A binder for this site had to satisfy two kinds of chemistry at once. The target, a UrcA family protein from Pseudomonadota, offered helices with hydrophobic side chains set among charged ones, bordered by loops whose backbone was available for hydrogen bonding. The problem was to cover the greasy surface without stranding the polar groups beside it.

The target sequence: MRFSFVLALSSALLLQACAPAYENGHLSRFINRERETRDACLRAQARQQDDRASAADTVGRAAAASCNAQNDRLIQAMSTADPSGEAEITEAIRKDATMQATRYVLHQRAYPESSSVPYPQ

The starting binder, a nanobody: QVKLQQSGGGLVQPGGSLRLSCAASESIKRFFIMGWYRQAPGNQRELVATIASGGITNYADSVKGRFTISRDNAKNTVYLQMNNLEPGDTAVYYCNLERWRLPLRSADYWGQGTQVTVSS

Backbone model:
């Protein structure tokens, strides 16, 4: 149960307290939870900041910058497993945030259709 | 694809010792957690001990002070020294590797399982 306790569920397979760095010895659950939170911020900011006229990478950089707090928590979670690698982790995760935000901008420009459906029906 | 090869189980009397080994088929230097879980019949698989690439260890309360996890980086092998074994330690022990590749790719790998039996 606790090991397979990936709750909070429809969003992450995860649950419980925003718990210690090693959730019952499972670092990957902790890292994945922080990644999901960071990615949610990136999607929201990419959608909110996209004027549909600026270059996608320009919007993506701005969106990623608006999610620095979430991205820093993800960096910290990964650095717990390898503290000596923090600089390399920081560089890789900062680049990844920009790349993902840019991809979210491009994707929503290509597929805008679902935004007109009321979200409770 | 990483393969995990386990060895070192067996039958021992209460109070005895065993050392488990888990060797990874590829060089694993950074961003991993390796260790053991165990499963007795009728029970869920439970954490025993882990070691992260940075050296941080974690132990189940039931084994603290009796079990020691260690790593030989040159051999890509993790060891579990089990001392003062009790009948309650009887289980199949599974090696696990959580491996991360930058930026955010991860995978879990499991060994084949090793029986440990503590019986007088």

Nanobody residues are numbered sequentially along the chain, not by an antibody scheme. All structures and changes in binding came from computation, not from measurement.

At the outset, the binder's CDR1 touched target Leu27, Asp82, Glu88 and Ile89, its CDR2 met Ala81, and its CDR3 lay across the helices. This design was the first running best.

## Trial 1: position 33

With phenylalanine in place of Ile33, in the binder's CDR1, predicted binding was reduced. Isoleucine had rested against target Leu27, whereas the variant could not be placed reliably. Both side chains are hydrophobic, so the difficulty may have been the size and shape of the ring.

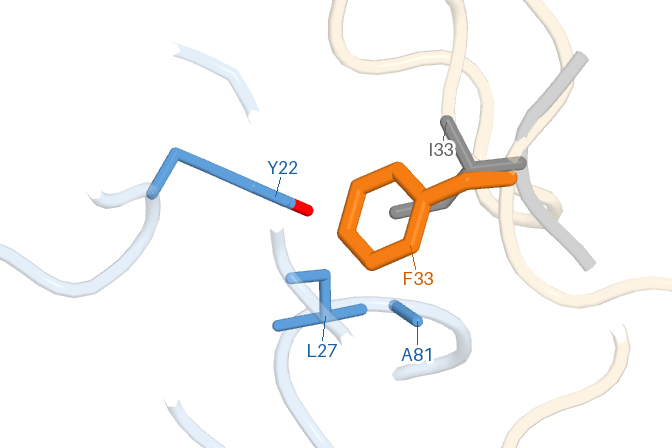
Phenylalanine in place of Ile33, overlaid on the earlier pose near target Tyr22, Leu27 and Ala81, with the old side chain gray, the new one orange and target residues blue. The close-ups each come from a single predicted structure, whose polar contacts are dashed; only those that persist from model to model count as bonds in the text.

## Trial 2: positions 31 and 108

Methionine in place of Phe31 in CDR1, together with asparagine in place of Asp108 in CDR3, improved predicted binding. Phenylalanine had touched target Asp82 and Ile89; in a shifted pose, methionine kept the Asp82 contact. Asn108 hydrogen-bonded to target Asn24, where aspartate had found no lasting partner. A flexible side chain or a neutral amide could each have helped, and neither was tested alone. Both entered the running best.

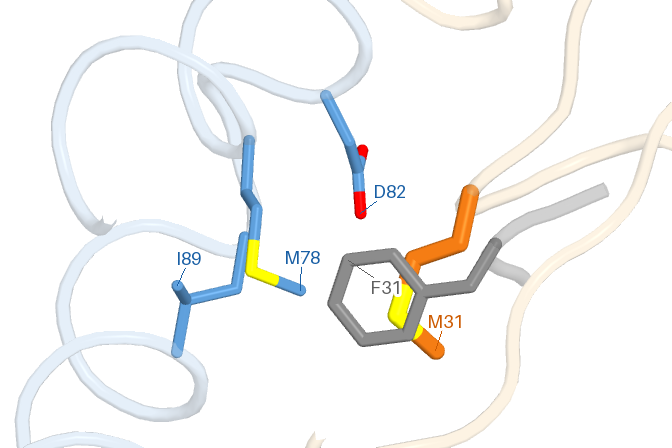
Methionine in place of Phe31, with target Met78, Asp82 and Ile89.

## Trial 3: position 58

Aspartate in place of Asn58, in CDR2, also improved predicted binding. Asparagine had made no steady contact, but aspartate lay against target His26 and hydrogen-bonded to its backbone, while binder Ile33 gained contact with target Ser28. A carboxylate is a strong acceptor for a backbone NH, which plausibly explained the gain. Asp58 was carried forward.

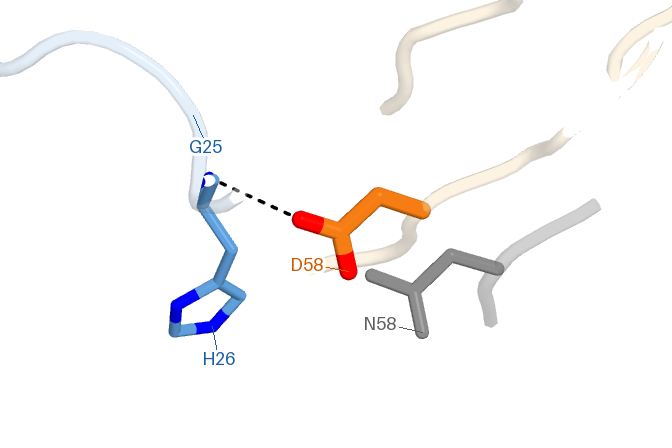
Aspartate in place of Asn58, with target Gly25 and His26.

## Trial 4: position 54

Glutamine in place of Gly54, in CDR2, reduced predicted binding sharply. Glycine had made a backbone-to-backbone hydrogen bond with target Ala81. Glutamine leaned on Pro83 instead, the binder moved, and its Asp58 lost hold of target His26. The close approach of the two backbones probably left little room for a side chain.

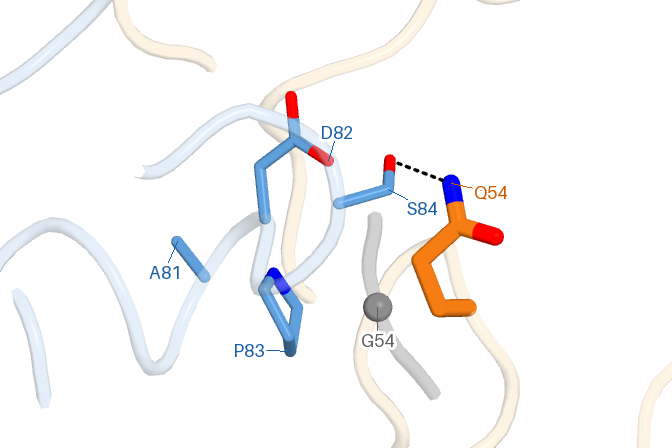
Glutamine in place of Gly54, with target Ala81, Asp82, Pro83 and Ser84.

## Trial 5: position 33

Predicted binding was greatly reduced by proline in place of Ile33. The isoleucine had covered target Leu27 and Ser28, and no dependable pose emerged without it. Proline has less reach, lacks a backbone NH and constrains the chain, so it may have disturbed both the contact and the local fold.

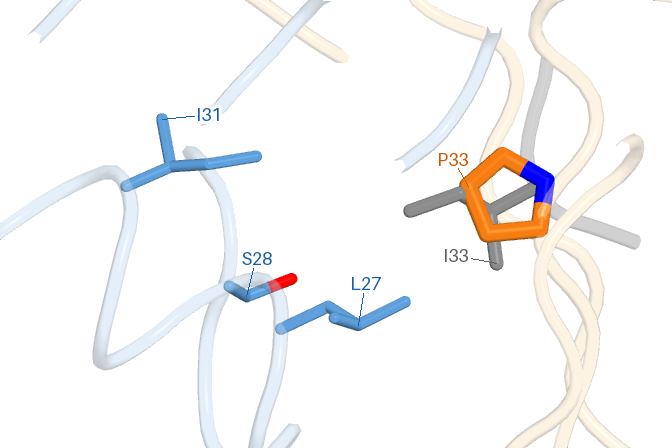
Proline in place of Ile33, with target Leu27, Ser28 and Ile31.

## Trial 6: position 58

Leucine in place of Asp58 reduced predicted binding. The contact and backbone hydrogen bond with target His26 disappeared, and leucine found nothing steady to replace them. Its shape resembles aspartate's, but it cannot accept a hydrogen bond, suggesting that the polar end was what mattered.

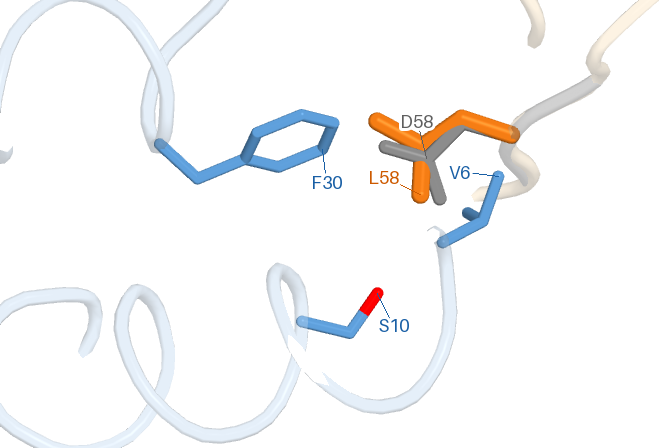
Leucine in place of Asp58, with the old binder overlaid on the new pose and target Val6, Ser10 and Phe30 drawn.

## Trial 7: positions 53 and 54

Asparagine in place of Ser53 and glutamate in place of Gly54 left predicted binding much reduced. Serine had hydrogen-bonded to the backbone of target Ala81, and asparagine did so through its own backbone. Glutamate gave up glycine's bond to Ala81 and touched Pro83. As the pose changed, binder Asp58 left target His26, and binder Tyr37 moved from Tyr22 to the His26 backbone. The resemblance to trial 4 pointed toward position 54, without isolating it.

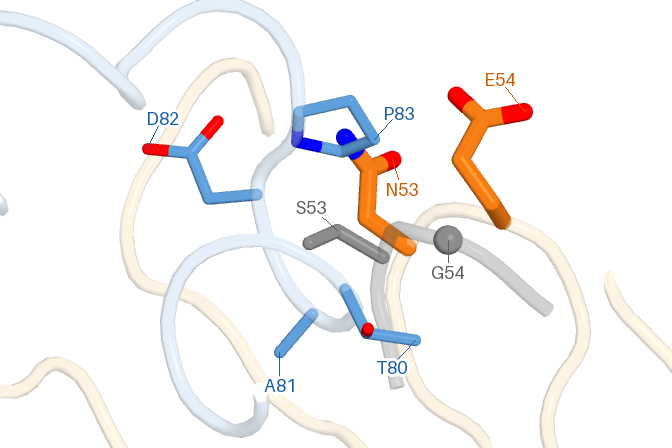
Asparagine in place of Ser53 and glutamate in place of Gly54, with the old binder overlaid on the new pose and target Thr80, Ala81, Asp82 and Pro83 drawn.

## Trial 8: positions 102 and 104

In CDR3, arginine in place of Leu102 and phenylalanine in place of Leu104 greatly reduced predicted binding. Leu102 had lain against target Glu88, Ile89 and Ala92, and Leu104 among Arg35, Leu74, Met78, Ile93 and Tyr119. The variant's placement was too uncertain to assign contacts. Although arginine might have paired with Glu88, both replacements added bulk to a loop already close to the helices.

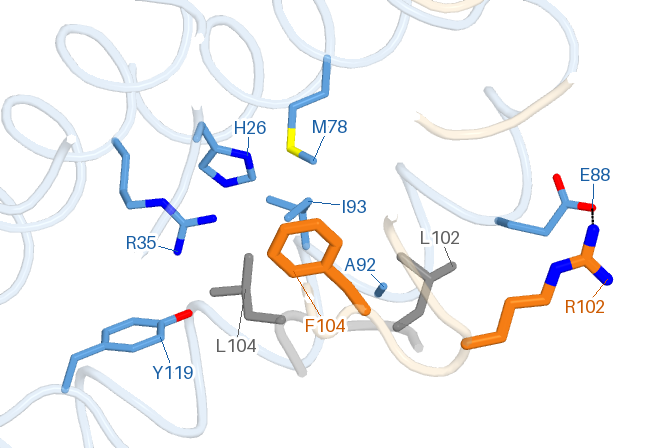
Arginine in place of Leu102 and phenylalanine in place of Leu104, with target His26, Arg35, Met78, Glu88, Ala92, Ile93 and Tyr119.

## Trial 9: positions 102 and 104

With phenylalanine in place of both Leu102 and Leu104, predicted binding was again far reduced. The leucines' helix contacts gave way to no trustworthy pose. Since neither ring was charged, arginine's charge could not account for both this result and the previous one. Crowding was a plausible common cause, perhaps from the Phe104 they shared.

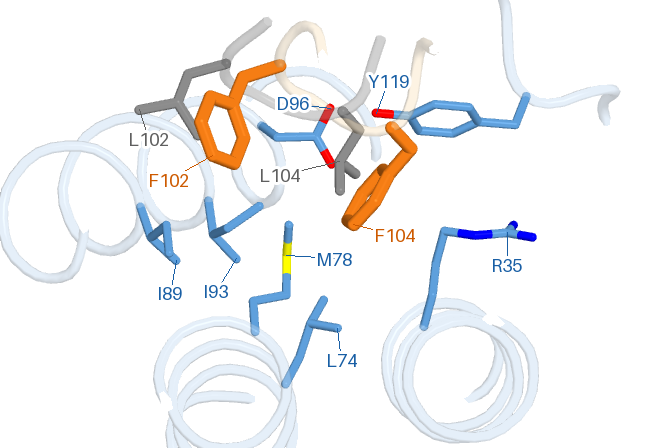
Phenylalanine in place of Leu102 and Leu104, with target Arg35, Leu74, Met78, Ile89, Ile93, Asp96 and Tyr119.

## Trial 10: positions 53 and 102

Valine in place of Ser53 and asparagine in place of Leu102 reduced predicted binding heavily. Valine, lacking a hydroxyl, traded the bond to target Ala81 for contact with Asp82, and asparagine kept none of leucine's helix contacts. The binder resettled: its Phe32 met target Ile31, Met78 and Ala81, but its Arg30 lost a salt bridge to Asp82, Met31 left Ile89, and Tyr37 left Tyr22. Either reversal of polarity could have been responsible.

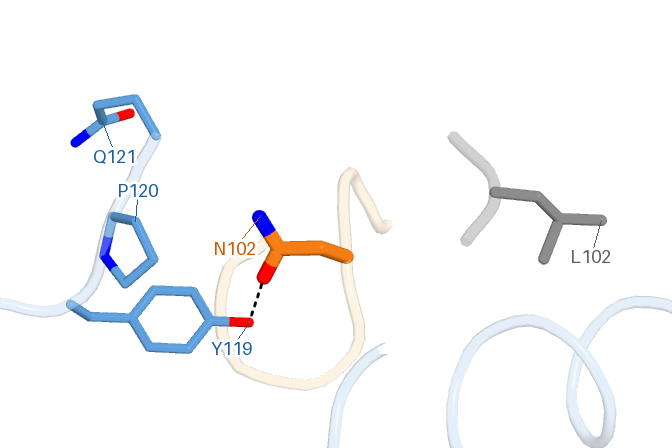
Asparagine in place of Leu102, with the old binder overlaid on the new pose and target Tyr119, Pro120 and Gln121 drawn.

## Trial 11: positions 58 and 104

Predicted binding was reduced with asparagine in place of Asp58 and isoleucine in place of Leu104. Asparagine only grazed target His26, without the hydrogen bond. Isoleucine kept leucine's neighbours except Met78, and binder Ser53 gained a backbone bond to target Ala81. Undoing the substitution of trial 3 may have been enough to explain the loss.

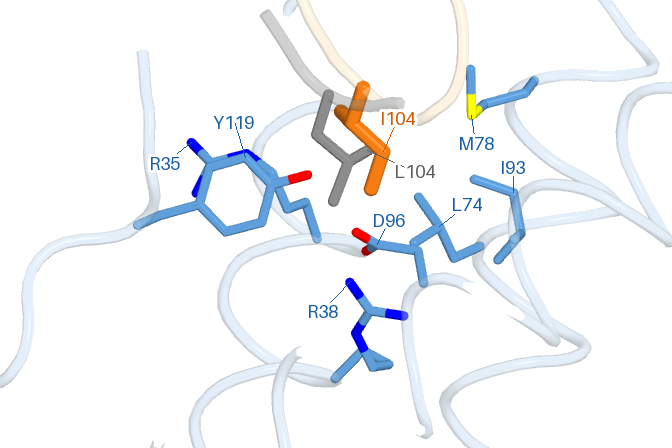
Isoleucine in place of Leu104, with target Arg35, Arg38, Leu74, Met78, Ile93, Asp96 and Tyr119.

## Trial 12: position 52

Phenylalanine in place of Ala52, in CDR2, reduced predicted binding. The ring kept alanine's contact with target Ala81 and reached Phe30, but the pose moved. Binder Tyr37, Leu47 and Thr50 gathered around target Leu27, while Asp58 came away from His26. The added hydrophobic contact apparently did not repay the loss of that polar anchor.

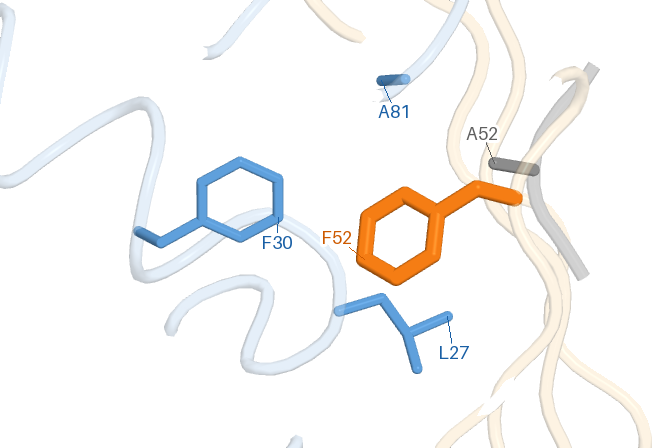
Phenylalanine in place of Ala52, with target Leu27, Phe30 and Ala81.

## Trial 13: positions 58 and 104

Leucine in place of Asp58, paired with isoleucine in place of Leu104, strongly reduced predicted binding. Leu58 exchanged target His26 for Tyr22 and Gly25, and Ile104 again missed Met78. Binder Tyr37 and Trp110 lost target Tyr22, though Arg105 bonded to the backbone of Gln121. The drop exceeded that for Leu58 alone, hinting that isoleucine carried a cost of its own in this setting.

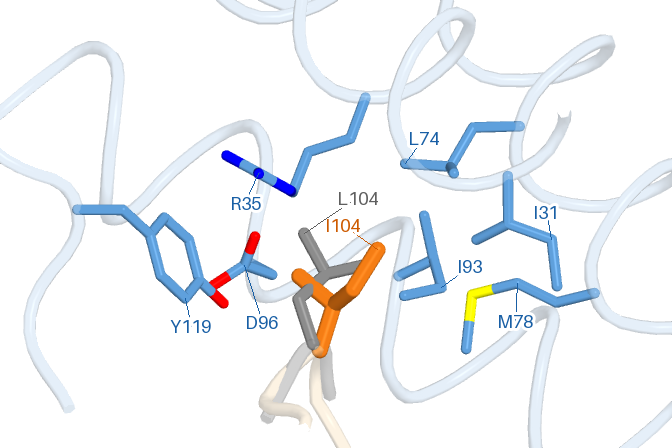
Isoleucine in place of Leu104, with target Ile31, Arg35, Leu74, Met78, Ile93, Asp96 and Tyr119.

## Trial 14: positions 54 and 58

With phenylalanine in place of Gly54 and leucine in place of Asp58, predicted binding was severely reduced. The original residues had bonded to the backbones of target Ala81 and His26, and the variant had no convincing pose. Leu58 alone had cost less, so a ring at the tight glycine position probably added to the loss.

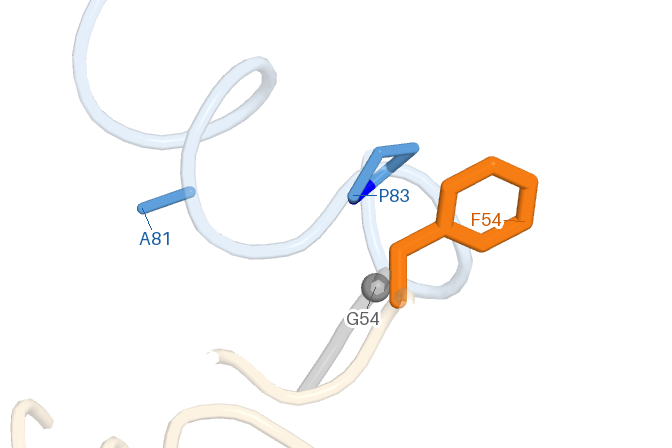
Phenylalanine in place of Gly54, with target Ala81 and Pro83.

## Trial 15: positions 53 and 98

Glycine in place of Ser53 and, in CDR3, glutamine in place of Glu98 reduced predicted binding. Glutamine preserved glutamate's hydrogen bond to target Ser28. Gly53 bonded to target Ala81 through its backbone, but the serine hydroxyl was gone and binder Gly54 lost its own bond there. A looser CDR2 or a weaker, uncharged partner for Ser28 could each have explained the result.

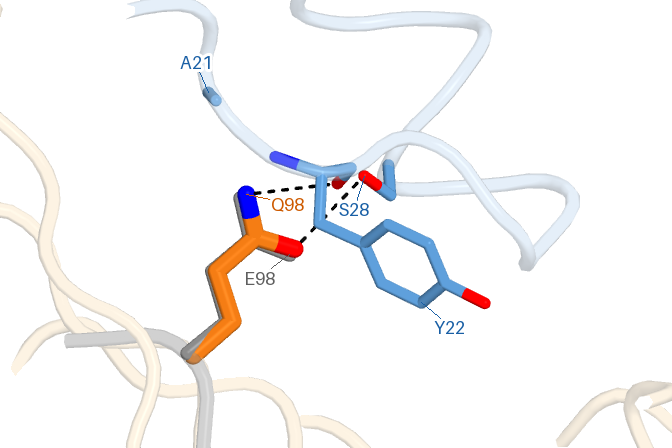
Glutamine in place of Glu98, with target Ala21, Tyr22 and Ser28.

## Trial 16: position 104

Alanine in place of Leu104 improved predicted binding. Leucine's side-chain contacts with target Arg35, Leu74, Met78, Ile93 and Tyr119 were lost, but the backbones of Ala104 and Pro103 now hydrogen-bonded to Arg35, and binder Trp100 reached Met78. Binder Arg105 also came near Arg35, a potentially repulsive pairing. The smaller side chain seemed to let the loop settle closer, consistent with the losses in variants bearing phenylalanine or isoleucine here. Ala104 joined the running best.

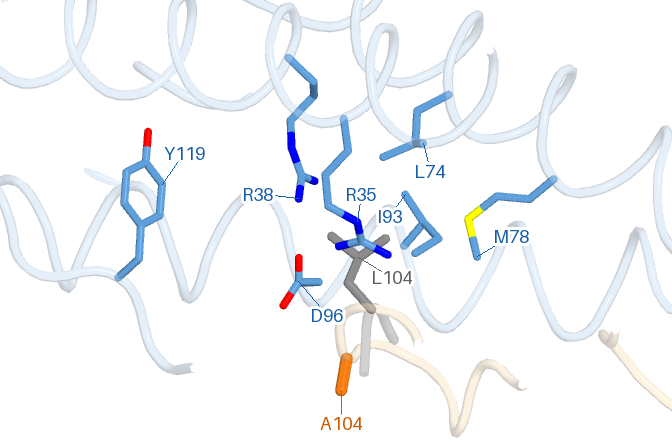
Alanine in place of Leu104, with target Arg35, Arg38, Leu74, Met78, Ile93, Asp96 and Tyr119.

## Trial 17: position 98

Valine in place of Glu98 reduced predicted binding. Valine still touched target Ser28 but could not hydrogen-bond to it as glutamate had. The pose shifted, and binder Tyr37 and Trp110 slipped off target Tyr22, suggesting that the polar bond had helped orient the nanobody.

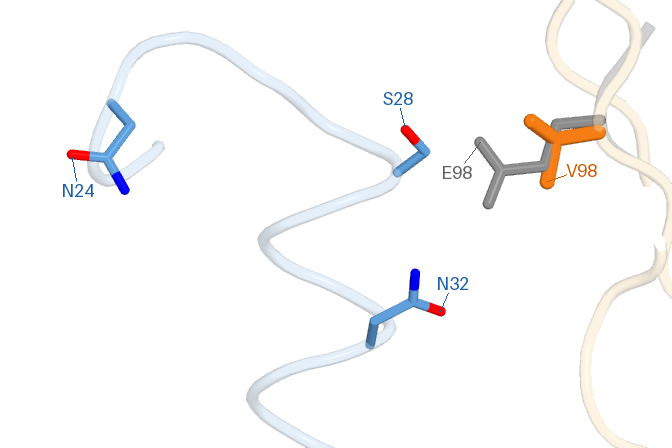
Valine in place of Glu98, with target Asn24, Ser28 and Asn32.

## What the target wanted

The best design overall came from trial 16 and carried Met31, Asp58, Ala104 and Asn108. Its predicted binding was greatly improved over the start, and its interface was modelled with confidence.

Its sequence: QVKLQQSGGGLVQPGGSLRLSCAASESIKRMFIMGWYRQAPGNQRELVATIASGGITDYADSVKGRFTISRDNAKNTVYLQMNNLEPGDTAVYYCNLERWRLPARSANYWGQGTQVTVSS

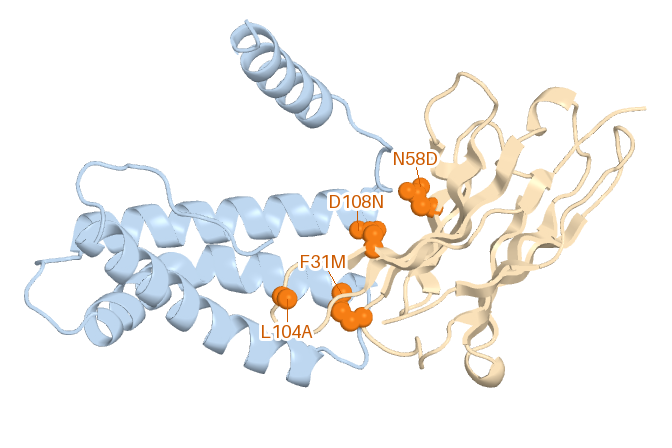
The final complex, with the target pale blue, the binder pale orange and side chains differing from the start as orange spheres.

The predictions favored well-placed hydrogen bonds: binder Asp58 to target His26, Glu98 to Ser28, and Ser53 and Gly54 to the Ala81 backbone. They also favored small residues where the chains came close, with alanine at 52, glycine at 54, and alanine at 104, where the CDR3 backbone met target Arg35. Met31 and Asn108 were supported only as a pair, and Asn108 had no steady contact in the final model.

Hydrophobic contact came from binder Ile33 at target Leu27, Met31 at Met78 and Ile89, Trp100 at Ile31 and Met78, and Leu102 at Ile89 and Ala92. Framework Tyr37, Arg45 and Trp110 surrounded target Tyr22, while binder Arg30 and Arg105 formed salt bridges with Glu88 and Asp39, although these positions were never varied.

The predictions disfavored phenylalanine or proline at 33, added bulk at 52, 54 or the tip of CDR3, and hydrophobic replacements for the acids at 58 and 98. Above all, they favored side chains that fitted without pulling the binder off its polar anchors.